# Designing a minibinder against cellulose synthase

The target is a protein chain from an alphaproteobacterial cellulose synthase, possibly a single domain of it.

Target sequence: MEGLAAALSQVAGDEQALRILAGAGSAIAREHAIPASNSLAELKAAMNEGLQSLDWGQVDIYEAEKALEFVVVGYPYFDGVEAQTAFAAILEALLEGWLTQQAARPGLAMRLAERGSGSYPPLVFRYERSGL

The binder is an 89-residue miniprotein.

Starting binder sequence: MKEKIYLYNLEQFEYYFEILKERYIRVAKRRGESTDEVEEFFKAKFEAIVEFISQNYPDGLFSSKEFGYFFDLFNDPFFEDVPLSDFFA

The predicted pose of the binder on its target:
Amino acid sequence: MEGLAAALSQVAGDEQALRILAGAGSAIAREHAIPASNSLAELKAAMNEGLQSLDWGQVDIYEAEKALEFVVVGYPYFDGVEAQTAFAAILEALLEGWLTQQAARPGLAMRLAERGSGSYPPLVFRYERSGL
Amino acid sequence: MKEKIYLYNLEQFEYYFEILKERYIRVAKRRGESTDEVEEFFKAKFEAIVEFISQNYPDGLFSSKEFGYFFDLFNDPFFEDVPLSDFFA
Repeated sequence: MEGLAAALSQVAGDEQALRILAGAGSAIAREHAIPASNSLAELKAAMNEGLQSLDWGQVDIYEAEKALEFVVVGYPYFDGVEAQTAFAAILEALLEGWLTQQAARPGLAMRLAERGSGSYPPLVFRYERSGL
Repeated sequence: MKEKIYLYNLEQFEYYFEILKERYIRVAKRRGESTDEVEEFFKAKFEAIVEFISQNYPDGLFSSKEFGYFFDLFNDPFFEDVPLSDFFA
């Protein structure tokens, strides 16, 4: 985590570097795969087991119209908006990687949809068809 | 591992709780169901959690690990489990 914080601070504000860090999130998803899940409750439990093993907080899952929404708290804290934004890209790719393992369906993508106000806010990710 | 641990306060938990409530309200509206029951449940649940926190965390500070524990203290009657196949079909 200390090395991650330093790397995030160095690449904050560089979009190409952020794409490389998102690749790290995808790699973590492959190395820390979660069990196959058949329902939202099972997926929530599996994802929370994975997040707890990383000490990256917890997630709640909600069905939205044509999408799933993921509310995350307790993700690693980094000083500065840019470093937190860089970490959110890693987390986005991690969650997407875990979902791809479940669905194995092209055309669905994860994106950060909401960042709450205030200090250390919940992050809301939305998983839906890309290009809609 | 010596990571910096962020300690949350009650206002941050309340904000998180409002985000969850908003999601349940949206689901109830989509289903044509009463939102008043959701509002009342979440109000009562939050009040119970505040009481629990005041008794067990006298400085009013807690880690992210407590978020799941606090939420799990009380059953969630509005959660509806759905098959992933219905979503990804």

The site spans a strand surface carrying target Asp60, Tyr62, Glu69 and Val71, flanked by loops around target Tyr120 and a loop-to-helix segment around target Leu40. All structures and outcomes here come from computational prediction of the interface, not from measurement. Every replacement is made in the binder, starting from the current lead, the best design so far.

## Candidate 1

With Arg26 to Lys, the candidate scores level with the starting design, which remains the lead. Arg26, in the binder's first helix, forms a salt bridge with target Glu69, whereas lysine finds no steady partner. That bridge appears dispensable.

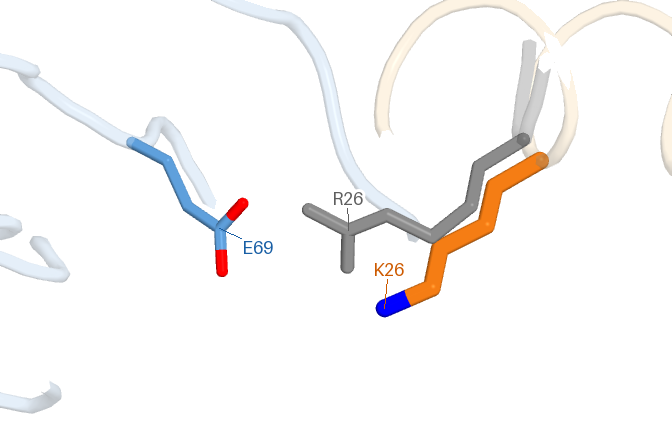
Arg26 to Lys near target Glu69, with the old side chain gray, the new one orange and target residues blue. Each close-up shows one of several predicted models, with close polar atoms joined by dashes; the description keeps to bonds found in a majority of the models.

## Candidate 2

Lys65 to Glu and Leu84 to Ala together score far below the current lead. No reliable binding arrangement emerges. Lys65, in the third helix, has no steady target contact, but Leu84, in the fourth, rests against target residues Ser37 to Leu40 and Leu43. Lost packing could be responsible, though so could the charge reversal.

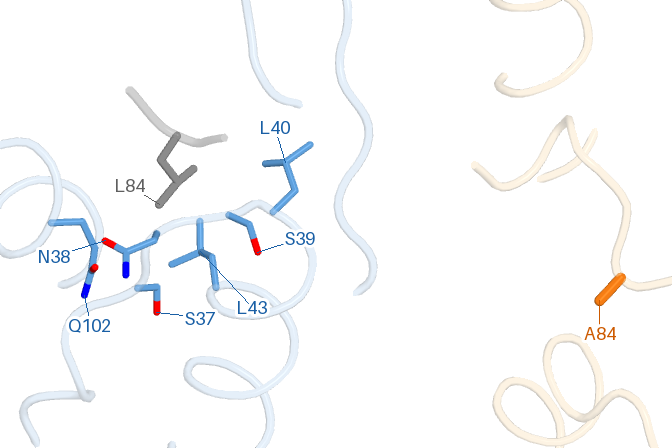
Leu84 to Ala, overlaid on the earlier design's pose, near target Asn38, Leu40 and Leu43.

## Candidate 3

Combining Leu20 to Arg with Phe87 to Tyr leaves the prediction essentially unchanged, and neither is kept. In the first helix, Arg20 trades leucine's contact with target Val71 for a salt bridge to target Asp60, but approaches the like-charged target Lys44. In the fourth, Tyr87 retains target Leu68, reaches target Ala67 and hydrogen-bonds to target Glu63. Gains and losses may cancel.

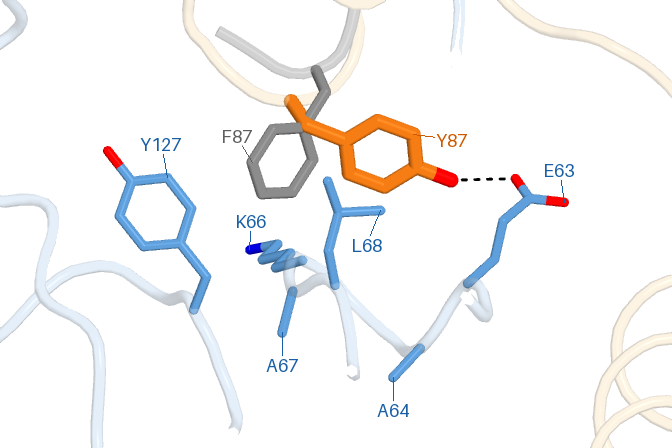
Phe87 to Tyr near target Glu63, Ala67 and Leu68.

## Candidate 4

Arg23 to Gln comes out behind in the prediction. Arg23, in the first helix, lies against target Tyr62 and forms salt bridges with target Glu69 and Glu114. Neutral glutamine cannot supply that charge pairing, which may explain why the complex is no longer placed with confidence.

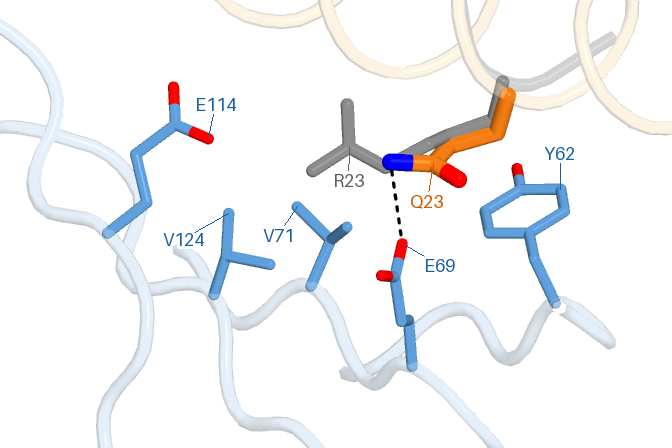
Arg23 to Gln near target Tyr62, Glu69 and Glu114.

## Candidate 5

Phe87 to Ile scores above the current lead and takes its place. Phenylalanine touches target Leu68, while isoleucine touches both it and target Leu40. A compact, branched hydrocarbon seems to fit these leucines better than a flat ring does.

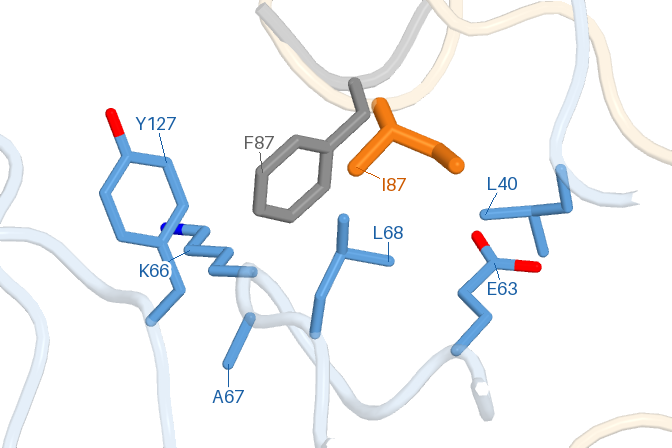
Phe87 to Ile near target Leu40 and Leu68.

## Candidate 6

Glu3 to Ala, Tyr8 to Phe and Glu80 to Lys, all in loops, jointly score below the current lead. Ala3 sheds glutamate's likely repulsion from target Asp55 and meets target Pro76 and Phe78. Residue 80 makes no steady contact in either form. Phe8 still lies against target Tyr120 but lacks the hydroxyl that bonds to the backbone of target Gly74, a plausible but unisolated cost.

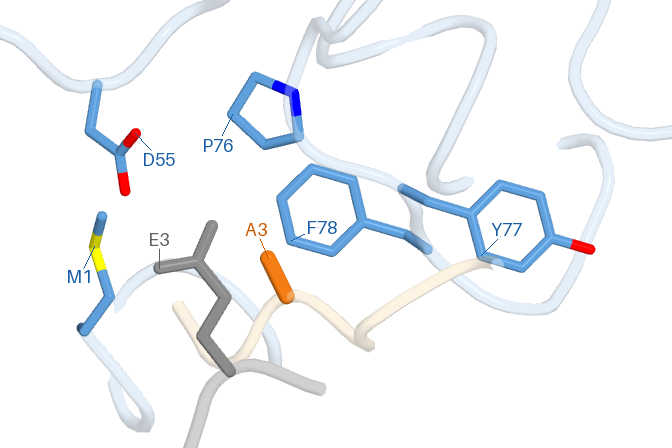
Glu3 to Ala near target Asp55, Pro76 and Phe78.

## Candidate 7

With Met1 to Leu, Tyr24 to Thr and Val82 to Ile, the candidate comes out ahead in the prediction, and all three carry forward. Leu1 gives up methionine's contacts with target Met1, Leu4 and Phe78, and Thr24 only grazes target Tyr62, where tyrosine packs. In a loop, the larger Ile82 preserves valine's packing and backbone hydrogen bond with target Leu40 while also reaching target Glu63. That reach may help, but no single replacement can be credited.

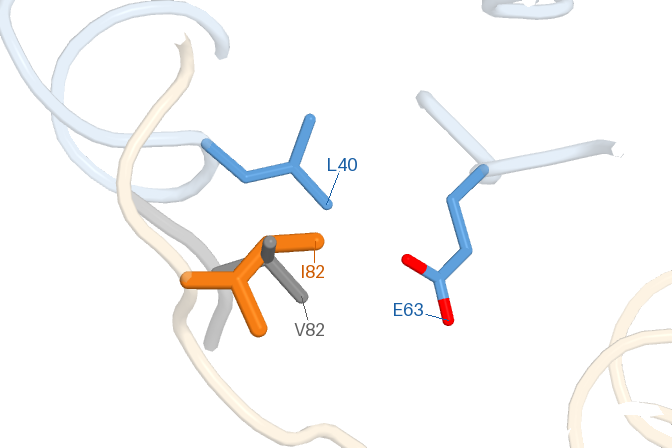
Val82 to Ile near target Leu40 and Glu63.

## Candidate 8

Arg23 to Tyr, Thr24 to Tyr and Asp81 to His put the candidate far behind in the prediction. Its placement on the target is uncertain. Tyr24 is tolerated in earlier leads, so suspicion falls on the others. Tyr23 removes the charge facing target Glu69 and Glu114, and His81 displaces a loop aspartate that hydrogen-bonds to target Ser39 and the backbone of target Leu40 and Ala41.

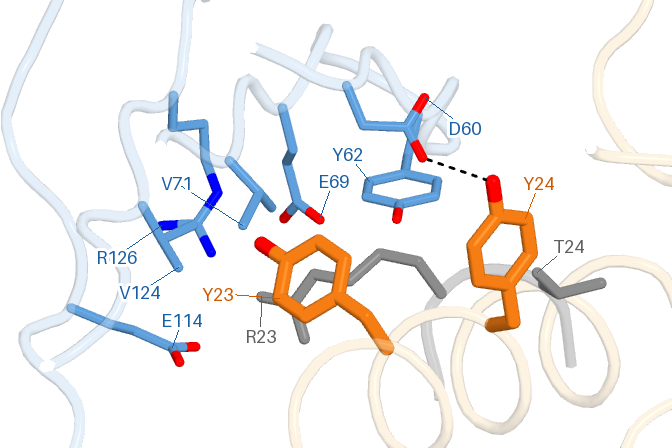
Arg23 to Tyr and Thr24 to Tyr near target Tyr62, Glu69 and Glu114.

## Candidate 9

On its own, Arg23 to Asp scores far below the current lead. The prediction settles on no dependable complex. Aspartate brings a negative charge to the position facing target Glu69 and Glu114, probably turning attraction into repulsion.

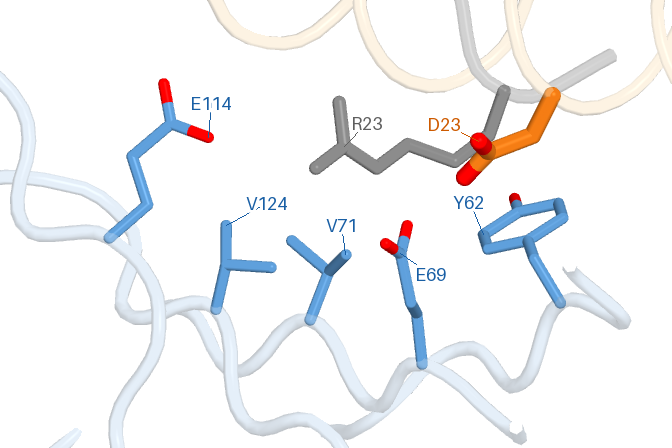
Arg23 to Asp near target Tyr62, Glu69 and Glu114.

## Candidate 10

Gln12 to Leu leaves the candidate behind in the prediction. In the first helix, glutamine brushes target Ser119, and leucine brushes target Tyr120 instead. Hydrogen bonds disappear elsewhere, from binder Tyr6, Tyr15 and Gly68 to target Ser119, Ser117 and Gln58, respectively. The cost may therefore be indirect, through a disturbed fit around this polar edge.

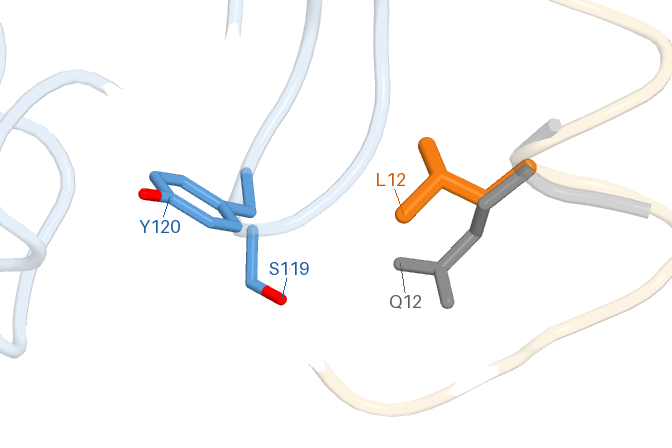
Gln12 to Leu near target Ser119 and Tyr120.

## Candidate 11

Arg23 to Gln, now made in the current lead, scores far below it. This time the contacts can be read: glutamine lies against target Tyr62 and hydrogen-bonds to target Glu69, but the salt bridges to target Glu69 and Glu114 are gone. A neutral hydrogen bond appears to be a poor substitute for charge.

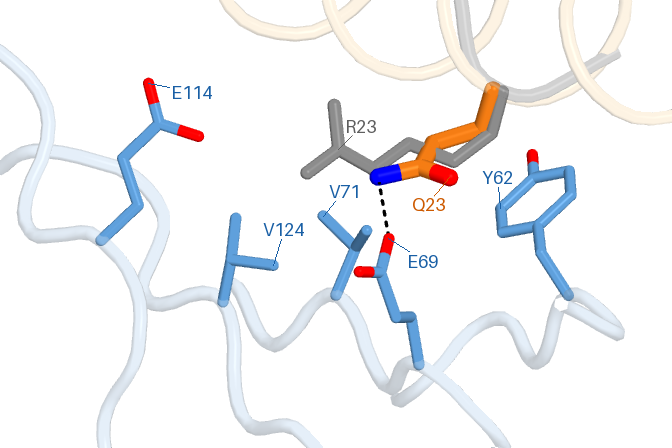
Arg23 to Gln near target Tyr62, Glu69 and Glu114.

## Candidate 12

Together, Glu3 to Pro, Arg23 to Gln and Leu84 to Met come out behind in the prediction. Pro3 meets target Pro76 and Phe78 where glutamate makes only glancing contact. Met84 keeps the backbone bond to target Asn38 but loses target Leu40, and Gln23 again forfeits the salt bridges. The deficit is smaller than with Gln23 alone, so one or both companions may partly compensate.

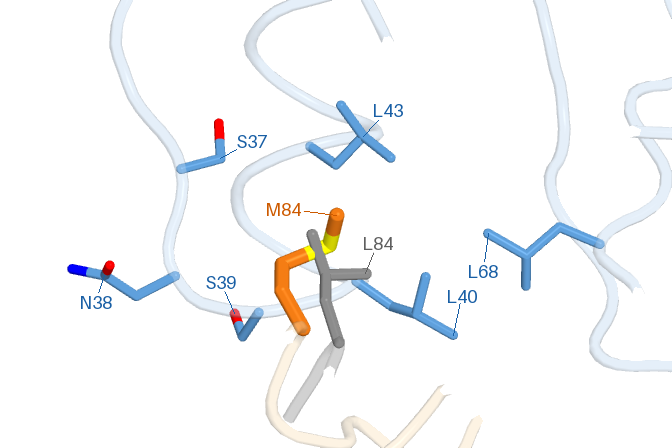
Leu84 to Met near target Asn38, Leu40 and Leu43.

## Candidate 13

Far below the current lead is where Arg23 to Val scores. No trustworthy arrangement is found. Short, uncharged valine cannot pair with target Glu69 and Glu114, and it is also less favorable in a helix. Every alternative tried here lacks arginine's positive charge, the simplest shared explanation.

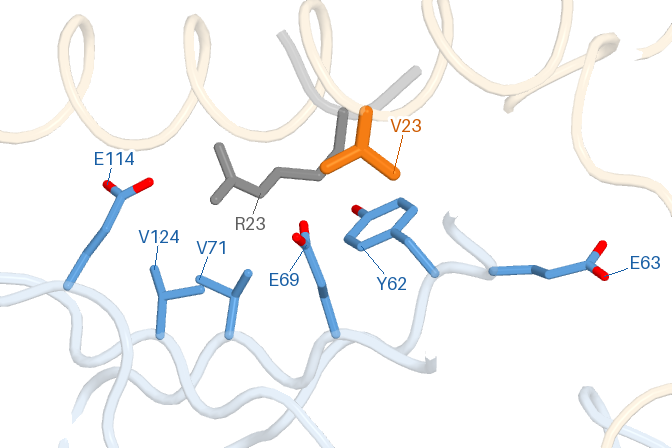
Arg23 to Val near target Tyr62, Glu69 and Glu114.

## Candidate 14

Tyr16 to Ile, Phe67 to Leu and Ile87 to Phe score about even with the current lead and are not kept. Ile16, in the first helix, retains target Pro122 but loses tyrosine's hydrogen bonds to target Gln58 and Asp60 and its packing on target Val71 and Val73. Leu67, in the third helix, still covers target Val73.

Phe87 touches target Leu40, Glu63 and Leu68, whereas Ile87 in this lead touches only Leu68. Isoleucine's advantage may thus depend on its surroundings. The contacts do not clearly explain why the losses at position 16 are tolerated.

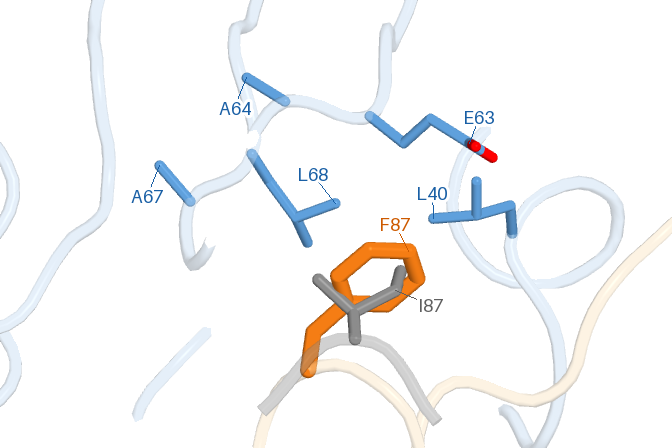
Ile87 to Phe near target Leu40, Glu63 and Leu68.

## Candidate 15

The pairing of Glu3 to Phe and Arg31 to Phe scores below the current lead. Phe3 firms up a glancing contact with target Pro76. Phe31, in the first helix, scarcely reaches target Glu63, with which arginine forms a salt bridge. Losing that charge pair may outweigh the added packing.

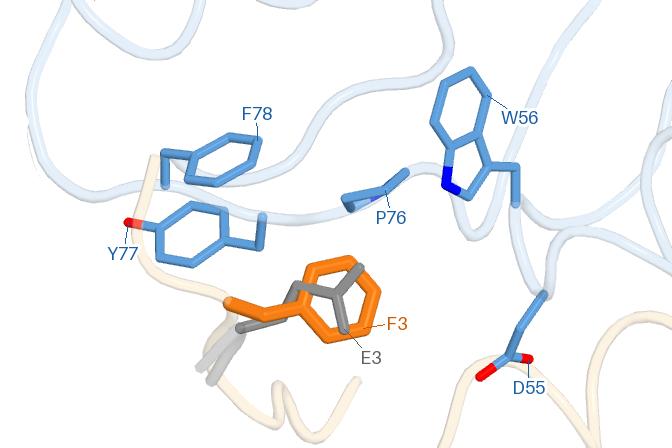
Glu3 to Phe near target Pro76, Tyr77 and Phe78.

## Candidate 16

Glu80 to Lys with Leu84 to Glu comes out ahead in the prediction, making this the current lead. Lys80 lightly touches target Leu40 and Glu63, where glutamate has no steady contact. Glu84 gives up much of leucine's packing and the backbone bond to target Asn38, but keeps target Leu43 and hydrogen-bonds to target Ser37.

Nearby, binder Ile87 gains target Lys66 and Ala67, and binder Phe88 packs against target Arg105. The fourth helix may be settling into a better position, although the two replacements cannot be separated.

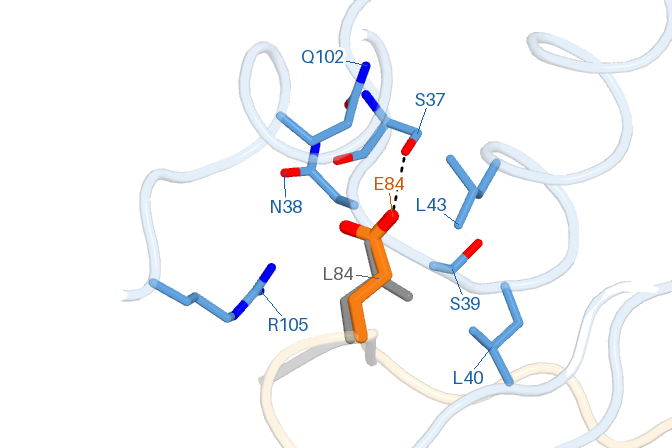
Leu84 to Glu near target Ser37, Asn38 and Leu43.

## Candidate 17

A candidate carrying Phe79 to Leu and Pro83 to Lys scores far below the current lead. Leu79 keeps target Leu40 and Ala41 and adds target Lys44, while Lys83 rests on target Asn38, which proline only skims. However, binder Asp81 loses its hydrogen bond to target Leu40, and binder Tyr8 its bond to target Gly74. Removing both an aromatic ring and a rigid proline may unsettle the loop spanning positions 79 to 83.

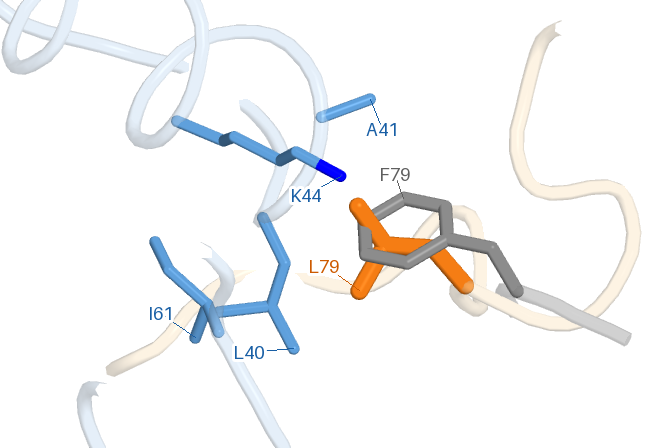
Phe79 to Leu near target Leu40, Ala41 and Lys44.

## Candidate 18

Ser64 to Lys and Phe79 to Leu come out behind in the prediction. Where serine grazes target Gly74 from the third helix, Lys64 hydrogen-bonds to its backbone and forms a salt bridge with target Asp55. Yet Leu79 slips off target Leu40, and binder Asp81 loses its bonds to the backbone of target Leu40 and Ala41. Both Leu79 candidates disturb Asp81, suggesting that phenylalanine helps position it.

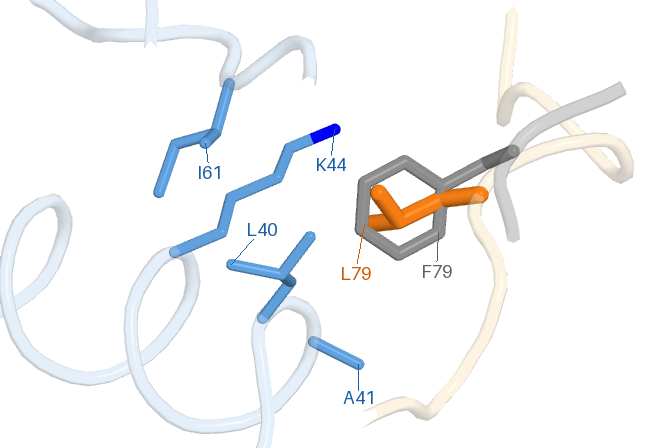
Phe79 to Leu near target Leu40, Ala41 and Lys44.

## Candidate 19

With Leu20 to Ile and Ser64 to Lys, the candidate scores far below the current lead. The binder cannot be placed reliably. Leu20 packs against target Tyr62 and Val71, and isoleucine's branch near the backbone may fit poorly there. Arginine, tolerated in candidate 3, lacks that branch. Lys64 appears only in candidates that fall behind, however, so it may also contribute.

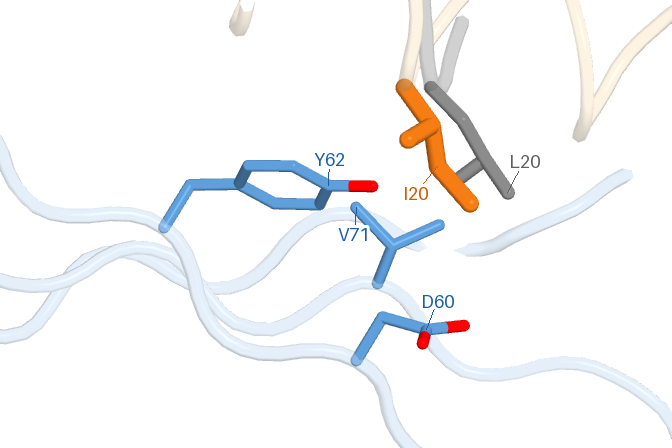
Leu20 to Ile, overlaid on the earlier design's pose, near target Asp60, Tyr62 and Val71.

## The final design

Candidate 16 is the best overall, scoring far above the start with a confidently predicted interface. It carries Met1 to Leu, Tyr24 to Thr, Glu80 to Lys, Val82 to Ile, Leu84 to Glu and Phe87 to Ile.

Final binder sequence: LKEKIYLYNLEQFEYYFEILKERTIRVAKRRGESTDEVEEFFKAKFEAIVEFISQNYPDGLFSSKEFGYFFDLFNDPFFKDIPESDIFA

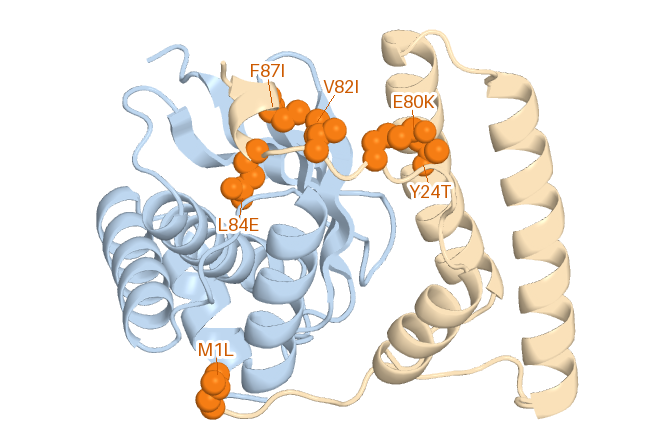
The final complex, with the target pale blue, the binder pale orange and side chains that differ from the start shown as orange spheres.

## What the predictions favor

The clearest preference is for binder Arg23, whose long, positive side chain lies against target Tyr62 and pairs with target Glu69 and Glu114. Binder Arg31 opposite target Glu63 may also help, while Arg26 can give way to lysine. Binder Ile19 and Leu20 provide hydrophobic cover for target Val71, and binder Tyr6, Tyr8, Tyr15 and Tyr16 combine packing with hydrogen bonds, though Tyr16 appears replaceable in one combination.

Around target Leu40, the predictions favor aromatic Phe79, hydrogen-bonding Asp81 and aliphatic Ile82 in the binder. Its fourth helix does well with Ile87 and Phe88 against target Leu68, and with polar Glu84 near target Ser37 when Lys80 accompanies it.

The predictions argue against neutral or acidic residues at binder position 23 and leucine at position 12. With less certainty, since these changes come in combinations, they disfavor removing the Tyr8 hydroxyl, shortening residue 84 to alanine, placing isoleucine at 20 or lysine at 64, and disturbing Phe79, Asp81 or Pro83.